# A nanobody against a helical face of a DUF7793 protein

The target is a DUF7793 domain-containing protein from a Flavobacteriales bacterium, and the starting design is a nanobody (VHH) of 116 residues. Nothing here has been measured, as the structures and the effects on binding are all computed.

Target sequence: MTTELREIKTSAAILTRIRPGFLEAHYIGGAVLNTTTLAEVQKARRAVMGNAPYSLLSFIPEDVDYAMSAMNVDHLATDREEGALQAIAVVAHANMMEMILKLYFSNHPQLERIKVTPSEKEAREWLEEQMEELGQTGN

Starting design: EVQLVESGGGLVQPGRSLTLSCAASGFTISDYVMGWYRQAPGKQRELVAAIDEEGTIYADSVKGRFTISRDNAKNSIYLQMNSLRPEDTALYYCAATRDTATSKYWGQGTQVTVSS

This is the structural model for those sequences.
Amino acid sequence: MTTELREIKTSAAILTRIRPGFLEAHYIGGAVLNTTTLAEVQKARRAVMGNAPYSLLSFIPEDVDYAMSAMNVDHLATDREEGALQAIAVVAHANMMEMILKLYFSNHPQLERIKVTPSEKEAREWLEEQMEELGQTGN
Amino acid sequence: EVQLVESGGGLVQPGRSLTLSCAASGFTISDYVMGWYRQAPGKQRELVAAIDEEGTIYADSVKGRFTISRDNAKNSIYLQMNSLRPEDTALYYCAATRDTATSKYWGQGTQVTVSS
Repeated sequence: MTTELREIKTSAAILTRIRPGFLEAHYIGGAVLNTTTLAEVQKARRAVMGNAPYSLLSFIPEDVDYAMSAMNVDHLATDREEGALQAIAVVAHANMMEMILKLYFSNHPQLERIKVTPSEKEAREWLEEQMEELGQTGN
Repeated sequence: EVQLVESGGGLVQPGRSLTLSCAASGFTISDYVMGWYRQAPGKQRELVAAIDEEGTIYADSVKGRFTISRDNAKNSIYLQMNSLRPEDTALYYCAATRDTATSKYWGQGTQVTVSS
């Protein structure tokens, strides 16, 4: 695990390590989520968190767009296969983004601990519960 | 007891139209994201269109030609396919997704073949 880097900005998101094992991603208004920008975000997650296990809280504001070509690409696969990403909650304020993300995660079902909600309170509470369970089961 | 039954597939000429239907039982479609997917031979299954109570989305390859719709009273969704092309040839599936859980219900599919 490296702790030298706490924050990285990409064209689509600002990623901040809040504490060991906990990463926040704040998507930038006006961004387009496509295969290129999501790959940049994946690289940034790896750079901030290294190979250490972590949970992710993402915020997607209303004016972020999703390119449908990205629906068929599992941009979280590497993180899951290496055992680094263990839980994800997404706060999605736009109704269409919430639908898109629910479809995306249902199409790529390898990660079991996933929550998509418009409520930051619900997302944070759910994610804290997941992190507590993960800590009690041996990592 | 959950069941999704697609119908309406067939052989059609390029440029023509076809309407697919999907009748759901064992659950109420208004609580779900309902979708149409398709799979051509040798290709991965892909999303075609989806609908929930708040709106619709479409794959770029079908936008402007296909329309998804919903009839809650009949617990059914439909796909109106206009201006059909040979590359639309595929097995079309109805699917229902409640949330981000991995549980997704699938129909058995209905074949659409676009050829002269």

Numbering is sequential along each chain and follows no antibody scheme. All substitutions are in the binder.

The nanobody sits on a mostly helical, methionine-rich surface. Val33 in CDR1 rests on target Met99 and Leu103. In CDR2, Ile57 lies among target Met68, Met96, Met99 and Ile100, Asp52 touches target Met99, and Glu54 hydrogen-bonds to target Asn95. From the framework, Leu47 meets target Met71 and Tyr37 hydrogen-bonds to target Asn107. In CDR3, Thr100 reaches target strand residues Ile114 and Val116, while Lys104 hydrogen-bonds to target Ser106 and Asn107.

Each variant is made from, and compared with, the working design, meaning the best one so far.

## 1. Ile29 to Leu, Thr97 to Val, Ala101 to Leu

Ile29 in CDR1 has no lasting contact with the target. In CDR3, Thr97 grazes target Lys102, Leu103 and Ser106, and Ala101 just reaches the same serine. The variant is predicted to bind the target worse. It finds no reliable binding position, so there are no contacts to show which substitution is responsible.

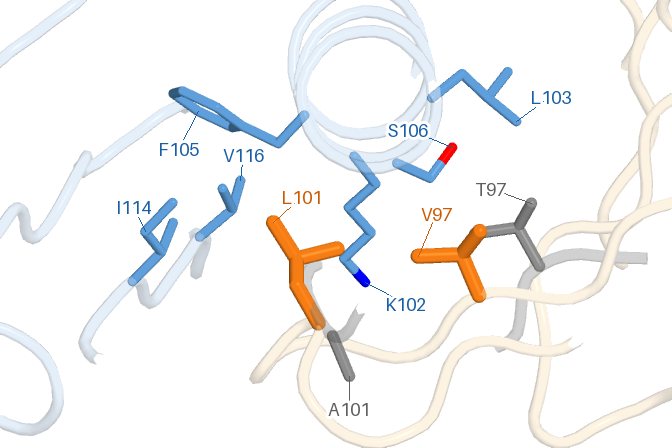
Ala101 to Leu and Thr97 to Val near target Lys102, Leu103 and Ser106, with old side chains gray, new ones orange and target residues blue. The close-ups each come from a single predicted structure, whose polar contacts are dashed; a bond that most other predictions lack is treated as absent in the text.

## 2. Thr97 to Leu, Ala101 to His, Lys104 to His

Of these CDR3 residues, Thr97 and Ala101 only brush the target, whereas Lys104 hydrogen-bonds to target Ser106 and Asn107. Were the binder to take on all three substitutions, the expected result would be weaker binding. The variant's placement is uncertain. Removing the lysine's hydrogen bonds is a plausible cause, though the other changes may contribute.

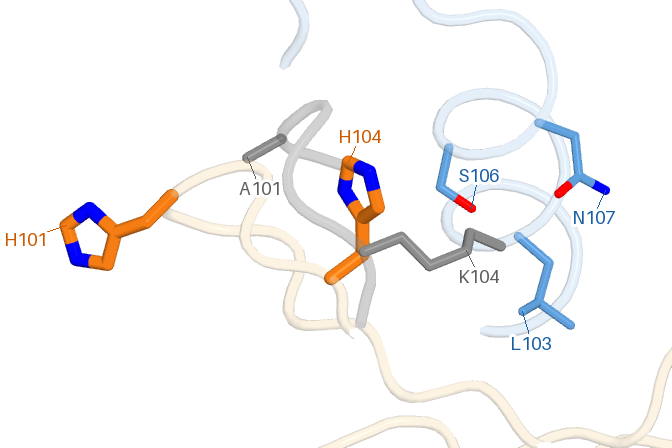
Ala101 to His and Lys104 to His, overlaid on the earlier design's pose, beside target Leu103, Ser106 and Asn107.

## 3. Ile57 to Met

Ile57 in CDR2 nestles against target Met68, Met96, Met99 and Ile100. With methionine here, computed affinity is lower than that of the working design, and no dependable complex emerges. Both side chains are hydrophobic, which suggests that shape matters: this patch may prefer a compact, branched residue to a long, flexible one.

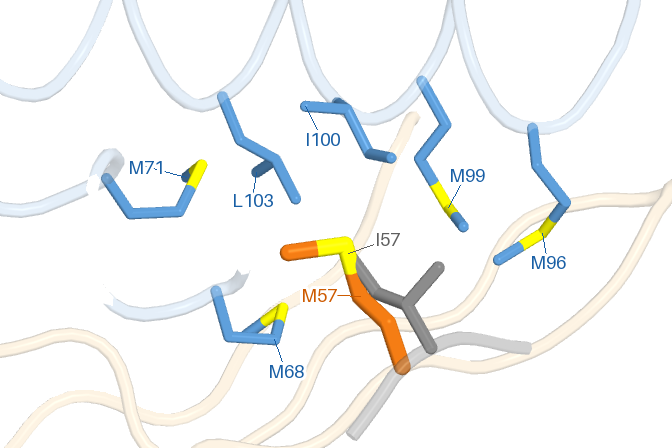
Ile57 to Met among target Met68, Met96, Met99 and Ile100.

## 4. Ala50 to Trp, Thr102 to Val, Lys104 to Ser

Ala50 in CDR2 lightly touches target Met99 and Leu103. In CDR3, Thr102 makes no consistent contact, and Lys104 bonds to target Ser106 and Asn107. With these substitutions, the binder is expected to bind less tightly. It does not dock convincingly. Tryptophan may crowd the target helix, and serine may be too short to replace lysine, but the effects cannot be separated.

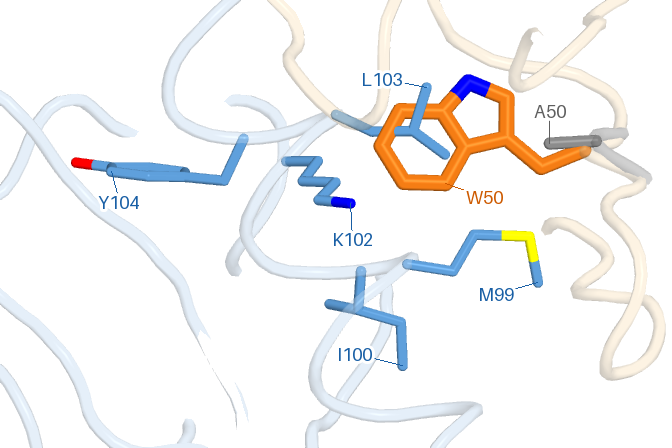
Ala50 to Trp, overlaid on the earlier design's pose, near target Met99, Ile100 and Leu103.

## 5. Lys104 to Phe

Here Lys104, the CDR3 partner of target Ser106 and Asn107, changes alone. Against the target, the phenylalanine form is predicted to perform worse than the working design. Its orientation is unresolved. A phenyl ring cannot donate hydrogen bonds as lysine does, and the decline of every variant lacking Lys104 suggests that a long donor suits this polar site.

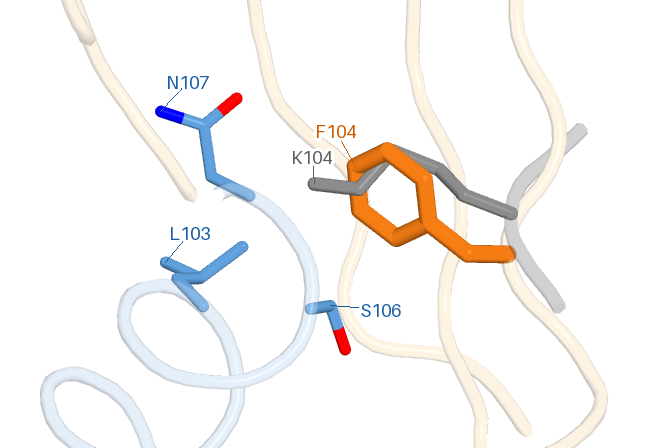
Lys104 to Phe beside target Leu103, Ser106 and Asn107.

## 6. Gly55 to Asp

Gly55 in CDR2 makes only glancing contact with target Met96 and Met99. One would expect the aspartate variant to bind far more tightly than the working design.

Asp55 hydrogen-bonds to target Asn95 and rests against target Met96, while the binder's Asp52 gains its own bond to that asparagine. Carboxylates readily accept hydrogen bonds from amides, so the gain probably comes from fastening CDR2 at the edge of the hydrophobic patch. Asp55 is carried forward.

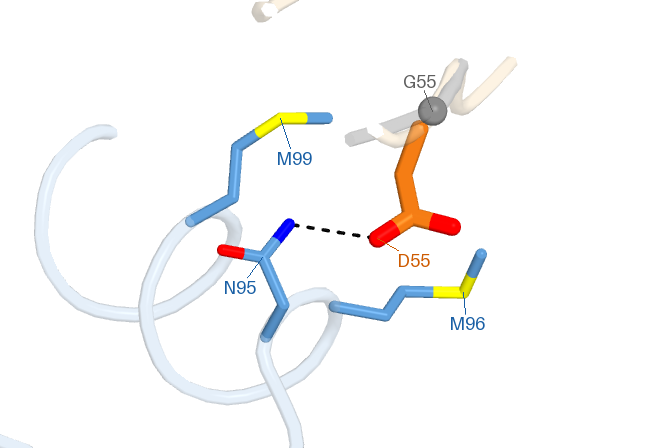
Gly55 to Asp near target Asn95, Met96 and Met99.

## 7. Asp55 to Lys, Thr97 to Val

Asp55 bonds to target Asn95, and Thr97 skims target Lys102, Leu103 and Ser106. The variant is predicted to bind the target far worse.

Lys55 touches target Asn95 and Met96, but neither it nor binder Asp52 now bonds to the asparagine, and binder Glu54 stops resting on it. Val97 lies against target Lys102 and Ser106. In the framework, Tyr37 moves its hydrogen bond from target Asn107 to the backbone of target Leu103, and Arg45 takes up bonds to target Asn107. The CDR2 losses probably outweigh these gains, although Val97 may share the blame.

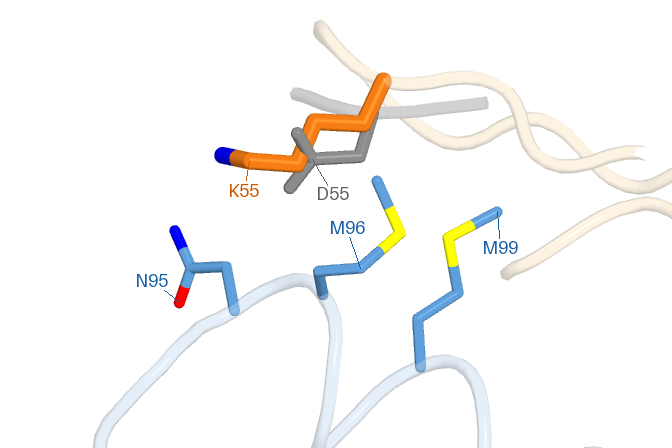
Asp55 to Lys near target Asn95, Met96 and Met99.

## 8. Thr97 to Phe, Arg98 to Glu, Thr100 to Leu

In CDR3, Thr97 and Arg98 both graze target Lys102. Thr100 fits among target Lys102, Phe105, Ile114 and Val116, and hydrogen-bonds to that isoleucine's backbone. Were the binder to adopt these substitutions, the predicted result would be a large loss of binding. No trustworthy arrangement is found. Leucine lacks threonine's hydroxyl, but the added bulk at 97 or the reversed charge at 98 could matter as much.

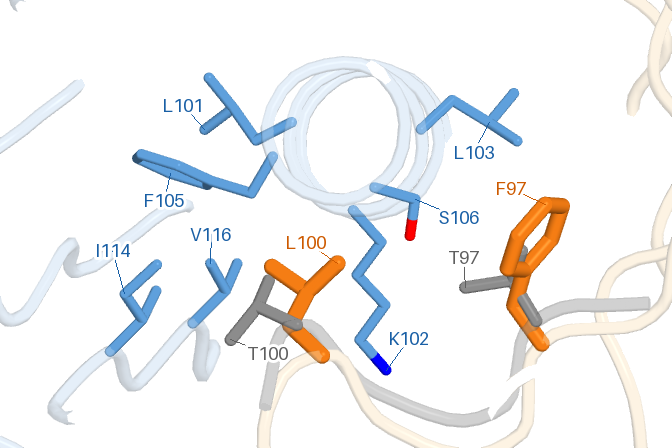
Thr100 to Leu and Thr97 to Phe near target Lys102, Phe105, Ser106, Ile114 and Val116.

## 9. Asp52 to Trp, Thr100 to Leu

Asp52 bonds to target Asn95 and touches target Met99, while Thr100 holds CDR3 against the target strand. The variant's computed affinity is far below that of the working design. Its position on the target is unclear. Two small polar contact residues become bulky hydrophobic ones at once, so the fault could lie in either loop.

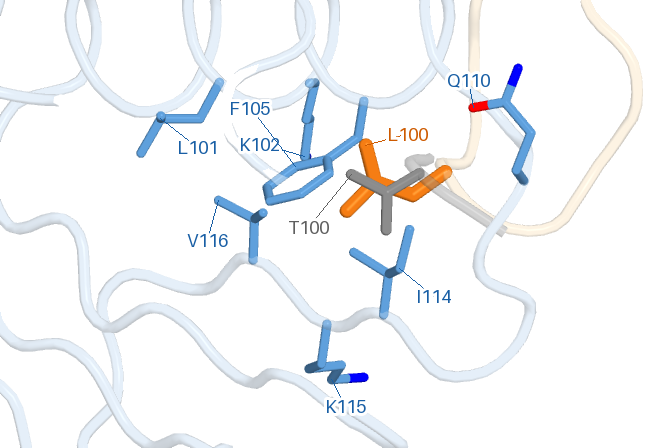
Thr100 to Leu near target Lys102, Phe105, Ile114 and Val116.

## 10. Asp52 to Trp

Asp52, in contact with target Asn95 and Met99, now changes alone. With tryptophan here, the binder is expected to bind much less tightly.

Trp52 still lies on target Met99 but makes no bond to target Asn95, which also loses its packing with binder Glu54. Elsewhere, binder Leu47 reaches target Met68, and binder Asp99 forms a salt bridge with target Lys102. With these neighbors, at least, the ring seems not to repay the lost polar contact.

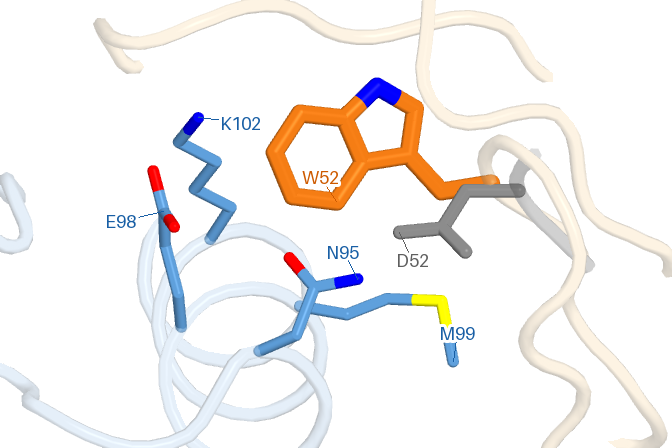
Asp52 to Trp near target Asn95, Glu98, Met99 and Lys102.

## 11. Ile29 to Leu, Ala101 to Leu

Ile29 has no regular partner on the target, and Ala101 now just reaches target Ile114. The double-leucine form is predicted to perform far worse than the working design.

Leu29 stays out of the interface, while Leu101 presses on target Phe105 and Gln110. The framework contacts rearrange: Tyr37 trades target Asn107 for the backbone of target Leu103, Arg45 bonds to that asparagine, and Leu47 meets that leucine. Binder Lys104 loses its bonds to target Ser106 and Asn107. Bulk at 101 may displace CDR3, though an indirect effect of Leu29 is possible.

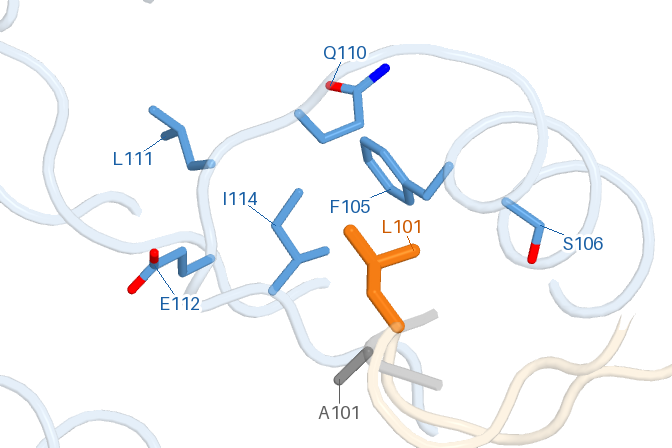
Ala101 to Leu near target Phe105, Ser106, Gln110 and Ile114.

## 12. Asp52 to Ile, Asp55 to Thr

Both CDR2 aspartates hydrogen-bond to target Asn95. One would expect this variant to bind far more weakly than the working design. It settles into no well-defined complex. Isoleucine has no polar side-chain group and threonine is an imperfect stand-in for a carboxylate, so the hold on the asparagine probably suffers.

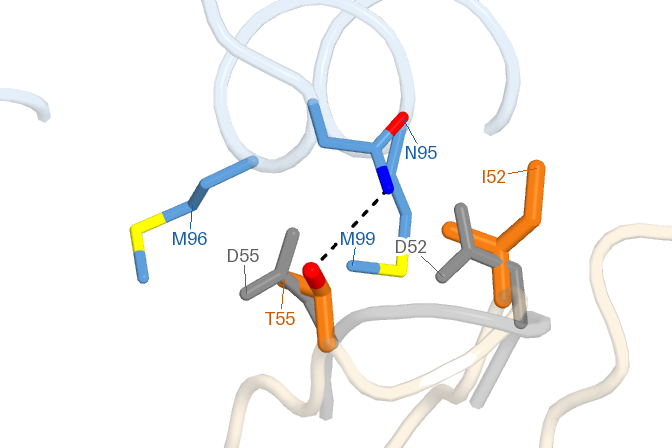
Asp55 to Thr and Asp52 to Ile near target Asn95, Met96 and Met99.

## 13. Asp52 to Met, Tyr58 to Thr

Asp52 engages target Asn95 and Met99, and Tyr58, also in CDR2, brushes target Met68. As modelled, the variant binds the target far worse, and it cannot be placed with confidence. Methionine may give up the hydrogen bond without adding enough packing, but the tyrosine's part is unknown.

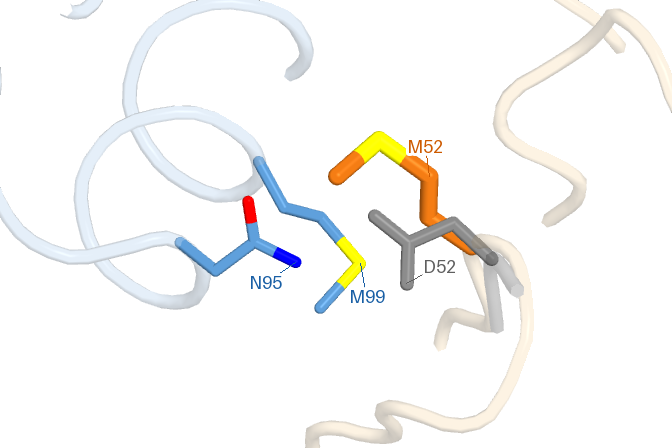
Asp52 to Met beside target Asn95 and Met99.

## 14. Val33 to Ile, Asp52 to Trp, Thr56 to Ile

Val33 in CDR1 rests on target Met99 and Leu103. In CDR2, Asp52 bonds to target Asn95, and Thr56 grazes target Met96 and Met99. Were the binder to take on all three, the predicted result would be an improvement in binding.

Ile33 keeps valine's contacts and adds target Lys102. Trp52 forgoes the hydrogen bond but covers target Glu98 as well as Met99, and Ile56 only skims target Met96. Binder Thr102 gains contact with target Gln110, while binder Glu54 again loses its packing on target Asn95.

Because Trp52 alone is strongly unfavorable, its effect appears to depend on its neighbors. One or both isoleucines may help seat the ring, but no single substitution can be credited. All three enter the working design.

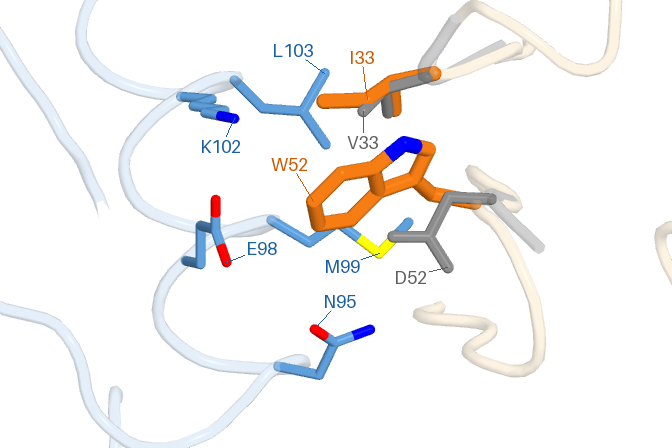
Val33 to Ile and Asp52 to Trp near target Glu98, Met99, Lys102 and Leu103.

## 15. Ile57 to Val, Ala101 to Ser

Ile57 sits among target Met68, Met96, Met99 and Ile100, and Ala101 lightly touches target Ser106 and Gln110. The variant's computed affinity is higher than that of the working design. Val57 and Ser101 keep the same partners, so the contacts do not explain the gain, although valine preserves the branching that methionine lacks. Both substitutions are carried forward.

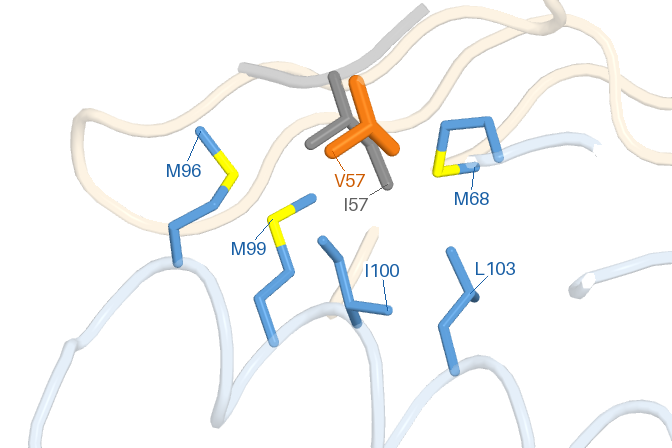
Ile57 to Val among target Met68, Met96, Met99 and Ile100.

## 16. Asp99 to Gln

Asp99 in CDR3 has only marginal contact with target Lys102 and Ser106. With glutamine here, the binder is expected to bind much less tightly.

Gln99 makes no sustained contact. Target Gln110 loses both its bond to the backbone of binder Thr100 and its packing with binder Thr102, and even binder Asp55 releases target Asn95. The aspartate may shape CDR3 or attract the target's lysine, and so help orient the whole nanobody.

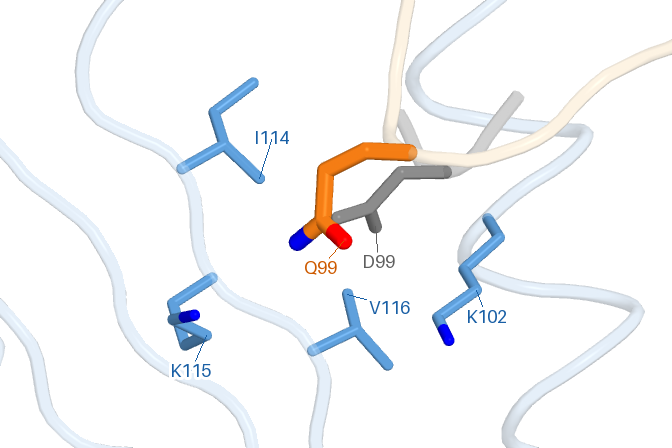
Asp99 to Gln near target Lys102, Ile114, Lys115 and Val116.

## The final design

The best design is variant 15, which is predicted to bind far better than the start and has a confidently modelled interface. It carries Val33 to Ile, Asp52 to Trp, Gly55 to Asp, Thr56 to Ile, Ile57 to Val and Ala101 to Ser.

Final sequence: EVQLVESGGGLVQPGRSLTLSCAASGFTISDYIMGWYRQAPGKQRELVAAIWEEDIVYADSVKGRFTISRDNAKNSIYLQMNSLRPEDTALYYCAATRDTSTSKYWGQGTQVTVSS

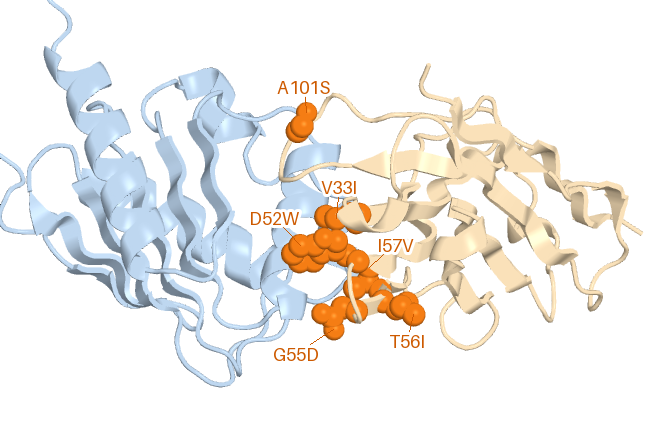
The final complex, with the target pale blue, the binder pale orange and the side chains that differ from the start as orange spheres.

## What this target wants from a binder

The predictions favor a closely fitted hydrophobic center. Branched aliphatic side chains at binder positions 33 and 57 cover target Met99 and its neighbors, and framework Leu47 meets target Met71. Tryptophan at 52 lies over target Glu98 and Met99, but is favored only in the company of Ile33 and Ile56.

Around that center, they favor hydrogen bonds. Aspartate at 55, the one gain traced to a single substitution, holds target Asn95, joined in the final design by binder Glu53. Binder Tyr37 bonds to target Asn107, and a long donor, Lys104, serves target Ser106 and Asn107. CDR3 does best with small polar residues: Asp99, despite its slight contact; Thr100, against target Lys102, Phe105 and Val116; and Thr102, against target Ser106 and Gln110.

Single substitutions argue against methionine at 57, glutamine at 99, phenylalanine at 104 and an unaccompanied tryptophan at 52. Combined substitutions suggest, less firmly, avoiding lysine or threonine at 55, hydrophobic replacements at 97, and bulk at 50, 100 or 101. In these predictions, added packing seldom makes up for disturbing the hydrogen bonds to target Asn95, Ser106 and Asn107.